Antibody substitutions at the surface of HypA

The target is the hydrogenase maturation factor HypA from Eubacteriales: MHELPVVLDIIRVMDEEAEKNKIKKINKISLVIGELSSIIDESVQMYFEVAAKGHPCEGADLVFEHRPAMLRCQSCGKKFPHTRDFQCPDCGGDSILIKGTGREFYILSFDGQ

The starting binder is an antibody Fv: VH: EVQLVESGAEVKKPGSSVKVSCKASGYTYDVYIDHWVRQAPGQGLEWMGGILPVLDDTYYAQKFQGRVTITADESTSTAYMELSSLRSEDTAVYYCARMRYRPAFVIGVWGQGTTVTVSS VL: QSALTQPASVSGSLGQSVTISCTGTSSDIERLIIVSWYQQHPGKAPNLMIYEDKRASGVSNRFSGSKSGNTASLTISGLQAEDEADYYCSSTTFFDFYVFGGGTKLTVL

Here is the predicted structure of the unmutated complex.
């Protein structure tokens, strides 16, 4: 996953929200990033600093919330965060990835005035 | 607005390389991405790659990885695309195109196109 | 890399409306980020017509764009002879940097 397209989408959404809500400056943007996305916080920061110039979100603080991929035990059905060995913590059974978890990327919230 | 002017048409032999230049004038943007897009005769548009010059960061389509090199010289406002190991199927018109960041991130300006013909 | 699928051709009569679709793969349904539409007449470079749901400067209000899930649409109303051209969609996605659709030839009958 490339961080630059992600940053461009963040800025596009913030432009739309600022226009819709008549906000002149976005001060903070909280982002959710799944562990399987391969998105690196420092790369997002670097691209955002450059690409946000001249937009309402220029200079906004980026806050990253990372979320794990989730597993489900095939024996007992327990859901738990991804582990290296895929073993269920309750019963020791084999587990599989819950499809769709760990690939999140979205704007959780923002603030501005 | 910005204008993009590409280098002239080229005729090349199989196995050689071609380097196309794209010079910008009327420059008003702080941040931009220059894309390279080709079009074989009677075919559609094919994205090859792009460059973000302010960070010297390049992006390549998987199909062209290892054969294409994209560079930029900000001092001359010129981007370059070099395609190596040319084959007859590389015969195409090669466009440079600029993605601006205002009012939205979109390709708004195209070069005139550079015809590259690969024949023995 | 994901590809954008467009019909190879569409046709419509003068004064009618046509819609050209642009669909990503199912793995990209929520990931069409910035969708743009380009018009290309023979021998010319493409011209930007639509980005997201907005018209580029100088583009007739007969052209409109929309997106629903993994499908973007270009609608041309009040078809005129000069609308006969090739039309391309493009997008950035989370997993791909940039991609063009295969193109659609519009014939005005």
């Amino acid at each position: 996953m490339h961080e630059l397209p992600v940053v461009l989408d963040i800025i596009r959404v913030m432009d739309e929200e600022a226009e819709k809500n008549k906000i002149k400056k976005i001060n903070k943007i909280s982002l959710v990033i799944g562990e399987l996305s391969s998105i690196i916080d420092e790369s997002v920061q670097m691209y955002f600093e450059v690409a946000a110039k001249g937009h309402p979100c220029e200079g906004a603080d980026l806050v990253f919330e990372h979320r794990p991929a989730m597993l489900r035990c095939q024996s007992c059905g327990k859901k738990f965060p991804h582990t290296r060995d895929f073993q269920c913590p309750d019963c020791g059974g084999d587990s599989i990835l819950i499809k769709g978890t760990g690939r999140e990327f979205y704007i959780l919230s923002f603030d501005g005035q | 607005e910005v204008q993009l002017v590409e280098s002239g048409a080229e005729v090349k032999k199989p196995g050689s390389s071609v380097k196309v230049s794209c010079k910008a004038s009327g420059y008003t943007y702080d941040v931009y991405i220059d894309h390279w897009v080709r079009q074989a005769p009677g075919q559609g548009l094919e994205w090859m790659g792009g460059i973000l010059p302010v960070l010297d960061d390049t992006y390549y389509a998987q199909k062209f990885q290892g054969r294409v090199t994209i560079t930029a010289d900000e001092s001359t406002s010129t981007a370059y695309m070099e395609l190596s190991s040319l084959r007859s199927e590389d015969t195409a018109v090669y466009y440079c195109a600029r993605m601006r960041y205002r009012p939205a991130f979109v390709i708004g300006v195209w070069g005139q196109g550079t015809t590259v013909t690969v024949s023995s | 890399q994901s590809a954008l699928t467009q019909p190879a051709s569409v046709s419509g009569s003068l004064g009618q409306s046509v819609t050209i679709s642009c669909t990503g793969t199912s793995s990209d349904i929520e990931r069409l980020i910035i969708v743009s539409w380009y018009q290309q007449h023979p021998g010319k470079a493409p011209n930007l017509m639509i980005y997201e749901d907005k018209r580029a400067s100088g583009v007739s209000n007969r052209f409109s764009g929309s997106k629903s899930g993994n499908t973007a649409s270009l609608t041309i109303s009040g078809l005129q002879a000069e609308d006969e051209a090739d039309y391309y969609c493009s997008s950035t996605t989370f997993f791909d940097f940039y991609v063009f659709g295969g193109g659609t030839k519009l014939t005005v009958l």

The site spans two helical stretches of HypA. One carries L4, P5, L8, D9 and R12, just after the N-terminal M1 and H2. The other carries M46, Y47, V50 and A51 and leads into a loop at K53 to H55.

Target residues have no prefix, while H: and L: mark the binder's heavy and light chains, each numbered sequentially. All structures and outcomes here are computed, and none has been confirmed by experiment. Each round modifies the incumbent, the best design so far.

1. Could H:P103H + L:R31F + L:T93W give the binder a tighter predicted hold? No, a looser one. Originally H:P103 only grazes D15, and the other two make no steady contact. The variant cannot be placed reliably on the target, and the old contacts do not explain the loss.

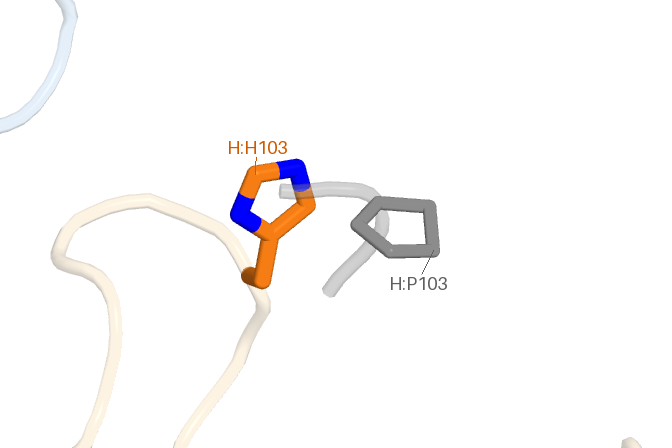
H:P103H overlaid on the earlier pose, with the old side chain gray and the new one orange; target residues, blue in other close-ups, are too distant to draw. The close-ups each come from a single predicted structure, whose polar contacts are dashed; the text counts only contacts that most of the models share.

2. Can you order H:D57L without expecting to lose binding? No, binding is predicted to drop. H:D57 in CDR-H2 lies against Y47 and hydrogen-bonds to it. A leucine side chain cannot make that bond, a plausible cause of the loss, though the variant's pose is uncertain.

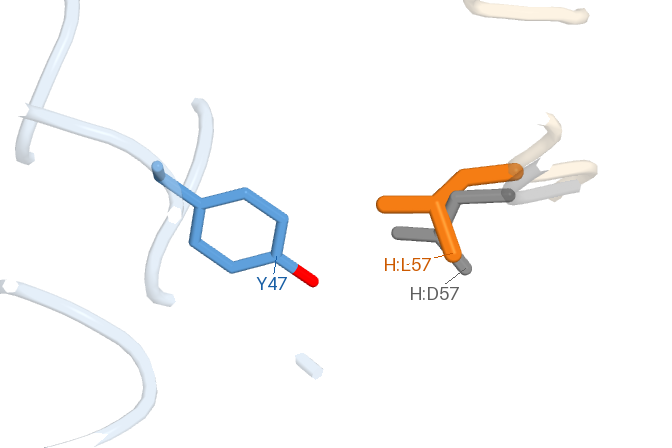
H:D57L beside target Y47.

3. What does L:F97M do to complex formation? It is predicted to disfavour it. L:F97 in CDR-L3 rests on L4 and P5. The methionine variant has no dependable pose, but a flexible chain may cover this nonpolar patch less well than a rigid ring.

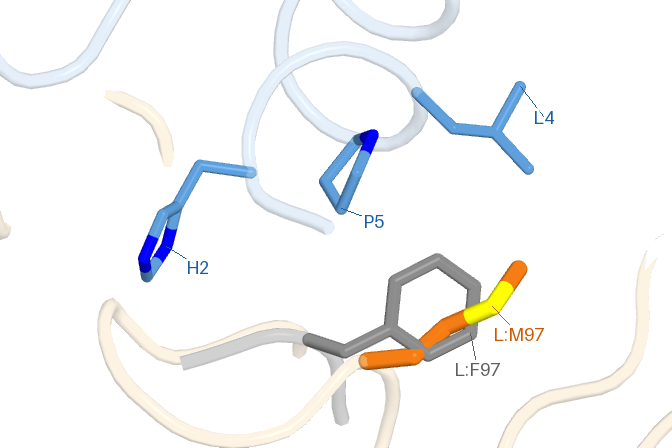
L:F97M with target H2, L4 and P5.

4. Does H:V31E + L:F95Q + L:F97E help or hurt? It hurts predicted binding. In the incumbent, H:V31 meets V50, L:F95 brushes H2, and L:F97 covers L4 and P5. Putting carboxylates against two nonpolar patches is probably costly, although the new contacts are unclear and no single substitution can be blamed.

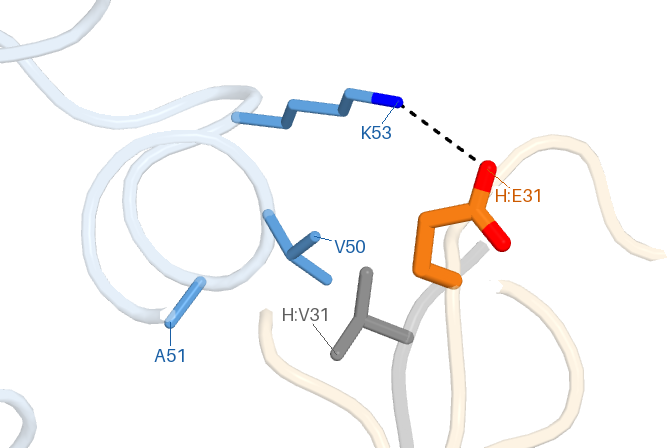
H:V31E with target V50, A51 and K53.

5. Is H:L52P + H:F105D + L:T92V predicted to bind less well than the incumbent? Yes, less well. The original residues contact Y47 (H:L52), L8 and I11 (H:F105), and P5 (L:T92). Proline could distort CDR-H2, and aspartate brings charge to a greasy surface. With no reliable pose, both remain conjecture.

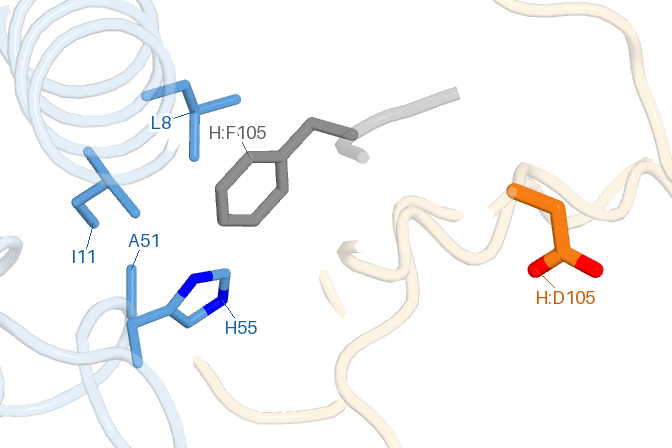
H:F105D overlaid on the earlier pose, with target L8, I11, A51 and H55.

6. What happens to predicted affinity with H:D57Y + L:E52D + L:D96Y? It falls. The set replaces the hydrogen-bonding partner of Y47, shortens the acid that pairs with R12, and adds bulk where L:D96 skims H2. Any of these might matter, and the variant's position is too uncertain to say which.

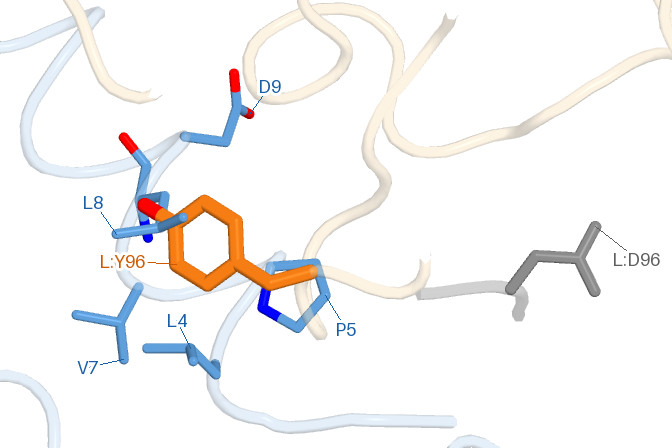
L:D96Y overlaid on the earlier pose, with target L4, P5, V7, L8 and D9.

7. Could L:E52W tighten the modelled hold on HypA? No, the hold stays similar. Glutamate in CDR-L2 forms a salt bridge with R12, whereas tryptophan simply lies against that arginine. Contact with the broad ring may offset the lost charge pair. The substitution is not kept.

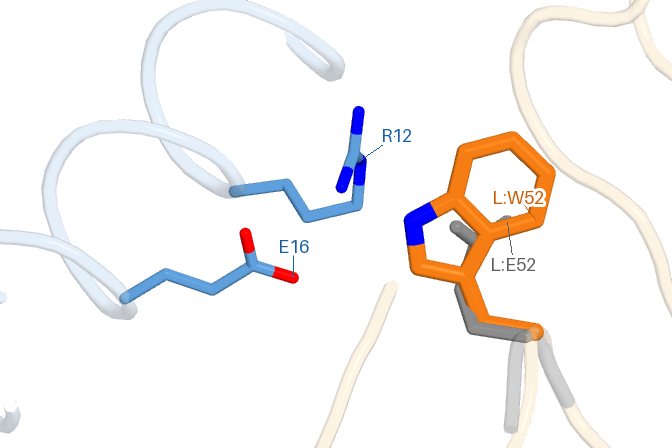
L:E52W with target R12 and E16.

8. Can you order L:E30G without expecting to lose binding? Yes, predicted binding holds steady. Neither glutamate nor glycine makes a lasting target contact from this CDR-L1 position, which fits the neutral result. The starting design remains the incumbent.

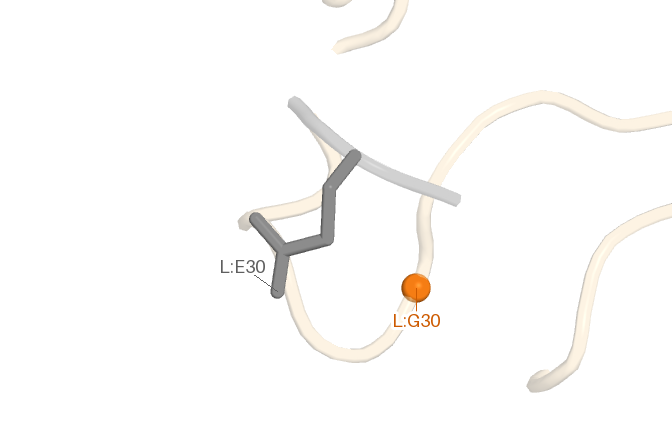
L:E30G, with the old binder overlaid on the new pose and no target residue near enough to draw.

9. How does H:R102F affect complex formation? It is predicted to favour it. The CDR-H3 arginine touches G54 and hydrogen-bonds to its backbone. Phenylalanine gives up that bond but lies across both G54 and H55, suggesting that a flat ring suits this loop better. H:F102 is carried forward.

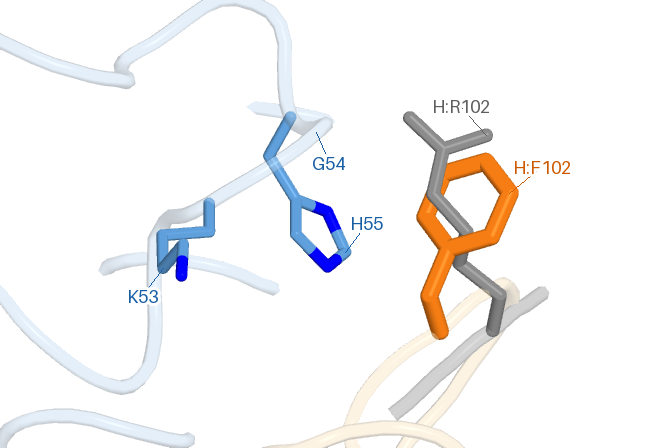
H:R102F with target K53, G54 and H55.

10. Does H:L55I + H:F102R + L:F94V help or hurt? It hurts predicted binding badly. In the incumbent, H:L55 sits against M46, Y47 and V50, while L:F94 covers M1, P5 and V6 and shares a backbone hydrogen bond with H2. Undoing round 9 probably explains part of the loss. The two beta-branched replacements may also fit poorly, but there is no trustworthy pose to check.

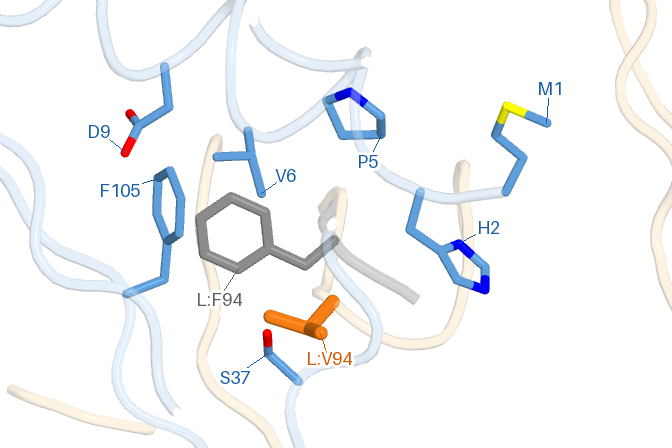
L:F94V with nearby target residues, including M1, H2, P5 and V6.

11. Is L:I34Y predicted to bind less well than the incumbent? No, far better. Isoleucine in CDR-L1 hardly reaches L8 and R12. Tyrosine settles against both and hydrogen-bonds to the R12 backbone, while neighbouring L:I33 gains contact with L8. The longer reach and added hydroxyl plausibly account for the gain, and this variant becomes the incumbent.

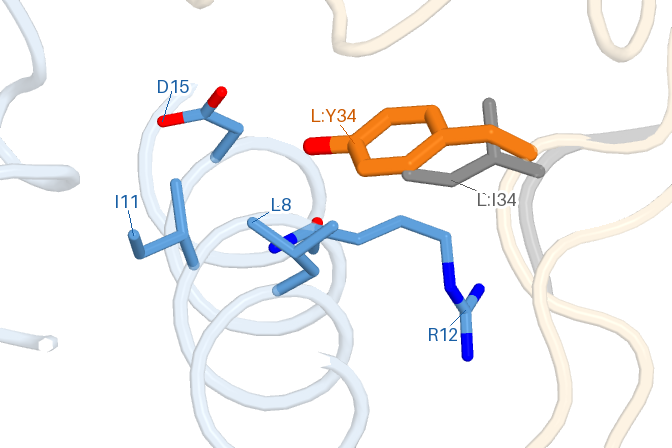
L:I34Y with target L8, I11, R12 and D15.

12. What happens to predicted affinity with L:I33L? It falls sharply. L:I33 fits against P5, L8 and D9, while the leucine variant finds no convincing pose. The two side chains match in size and are similarly hydrophobic, so the position of the branch seems to matter.

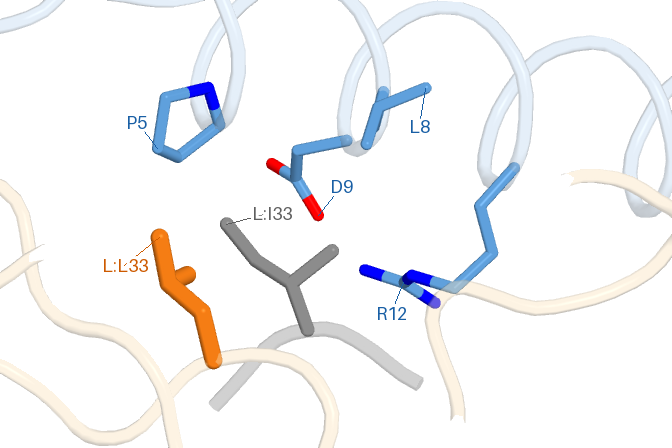
L:I33L with target P5, L8, D9 and R12.

13. Could L:T92I + L:F94L + L:F97I give a tighter predicted hold? No, it stays about the same. L:I92 adds L8 to its P5 contact, L:L94 keeps the old contacts except D9, and L:I97 retains H2 but loses L4 and P5. Elsewhere, H:V54 gains V50 and L:I33 lets go of P5 and L8. Gains and losses may cancel, and the incumbent stays.

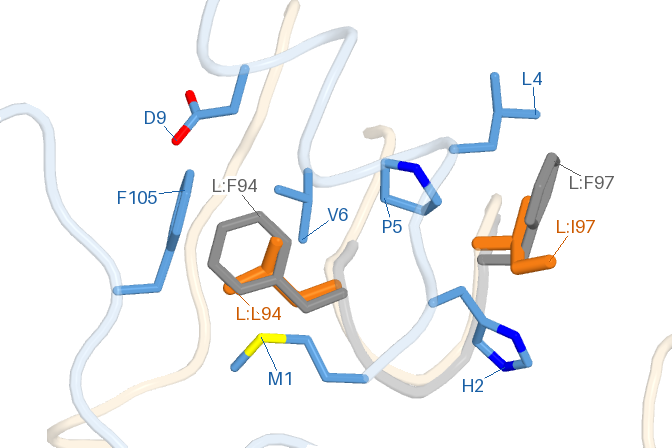
L:F94L and L:F97I with nearby target residues, including M1, H2, L4, P5 and V6.

14. What does H:Y101F + L:Y34I + L:T92L do to complex formation? It is predicted to favour it, and all three are kept. H:F101 preserves the backbone hydrogen bond to H55 and trades contact with K53 for L8 and A51, a nonpolar setting that may suit a ring without a hydroxyl. L:I34 loses the hydrogen bond to R12 but stays against L8 and R12, and L:L92 still meets P5. Elsewhere, L:E52 regains its R12 salt bridge, H:F105 exchanges A51 for H55, L:I33 loses L8, and L:R31 loses a hydrogen bond to the backbone of target F105. The credit belongs to the set, so this does not show that reversing round 11 helps by itself.

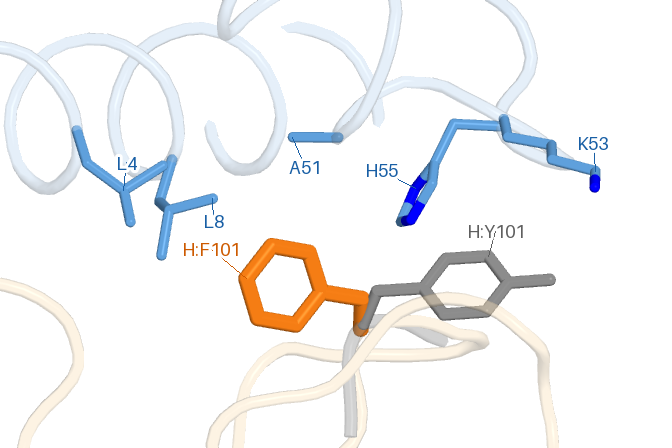
H:Y101F with target L4, L8, A51, K53 and H55.

The best design carries H:Y101F + H:R102F + L:T92L relative to the start. It is predicted to bind far better, with a confidently modelled interface.

Its sequence is: VH: EVQLVESGAEVKKPGSSVKVSCKASGYTYDVYIDHWVRQAPGQGLEWMGGILPVLDDTYYAQKFQGRVTITADESTSTAYMELSSLRSEDTAVYYCARMRFFPAFVIGVWGQGTTVTVSS VL: QSALTQPASVSGSLGQSVTISCTGTSSDIERLIIVSWYQQHPGKAPNLMIYEDKRASGVSNRFSGSKSGNTASLTISGLQAEDEADYYCSSLTFFDFYVFGGGTKLTVL

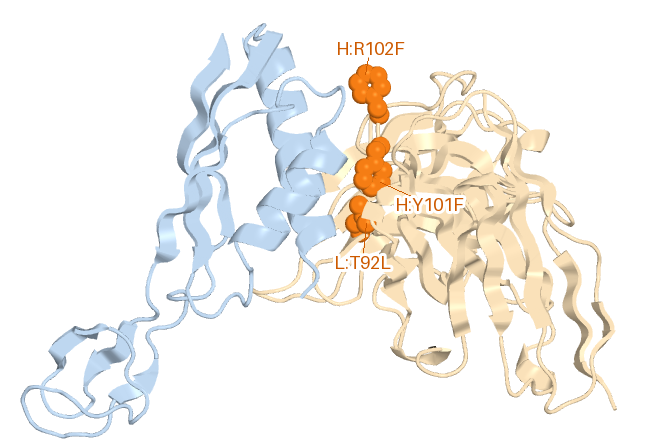
The final complex, with HypA pale blue, the binder pale orange, and side chains that differ from the start as orange spheres.

For this target, the predictions favour a mostly hydrophobic surface with a few well-placed polar groups. In CDR-H3, that means aromatic rings: H:F101 against L8 and A51, H:F102 across G54 and H55, and H:F105 against L8, I11 and H55. Of these, only H:F102 is tested alone. The helix bearing Y47 and V50 takes aliphatic side chains at H:V31, H:L52 and H:L55, plus a hydrogen bond with H:D57.

On the light chain, the predictions favour isoleucine at L:33 and nonpolar cover for HypA's N-terminal stretch from L:92, L:94 and L:97. L:34 should reach L8 and R12, as tyrosine does when introduced alone and isoleucine does in the final combination. L:52 can meet R12 with either glutamate or tryptophan.

The substitutions to avoid are L:I33L, H:D57L and L:F97M, each of which lowers predicted binding by itself. Acids facing the nonpolar patches also look unwise, though that evidence comes only from combined substitutions.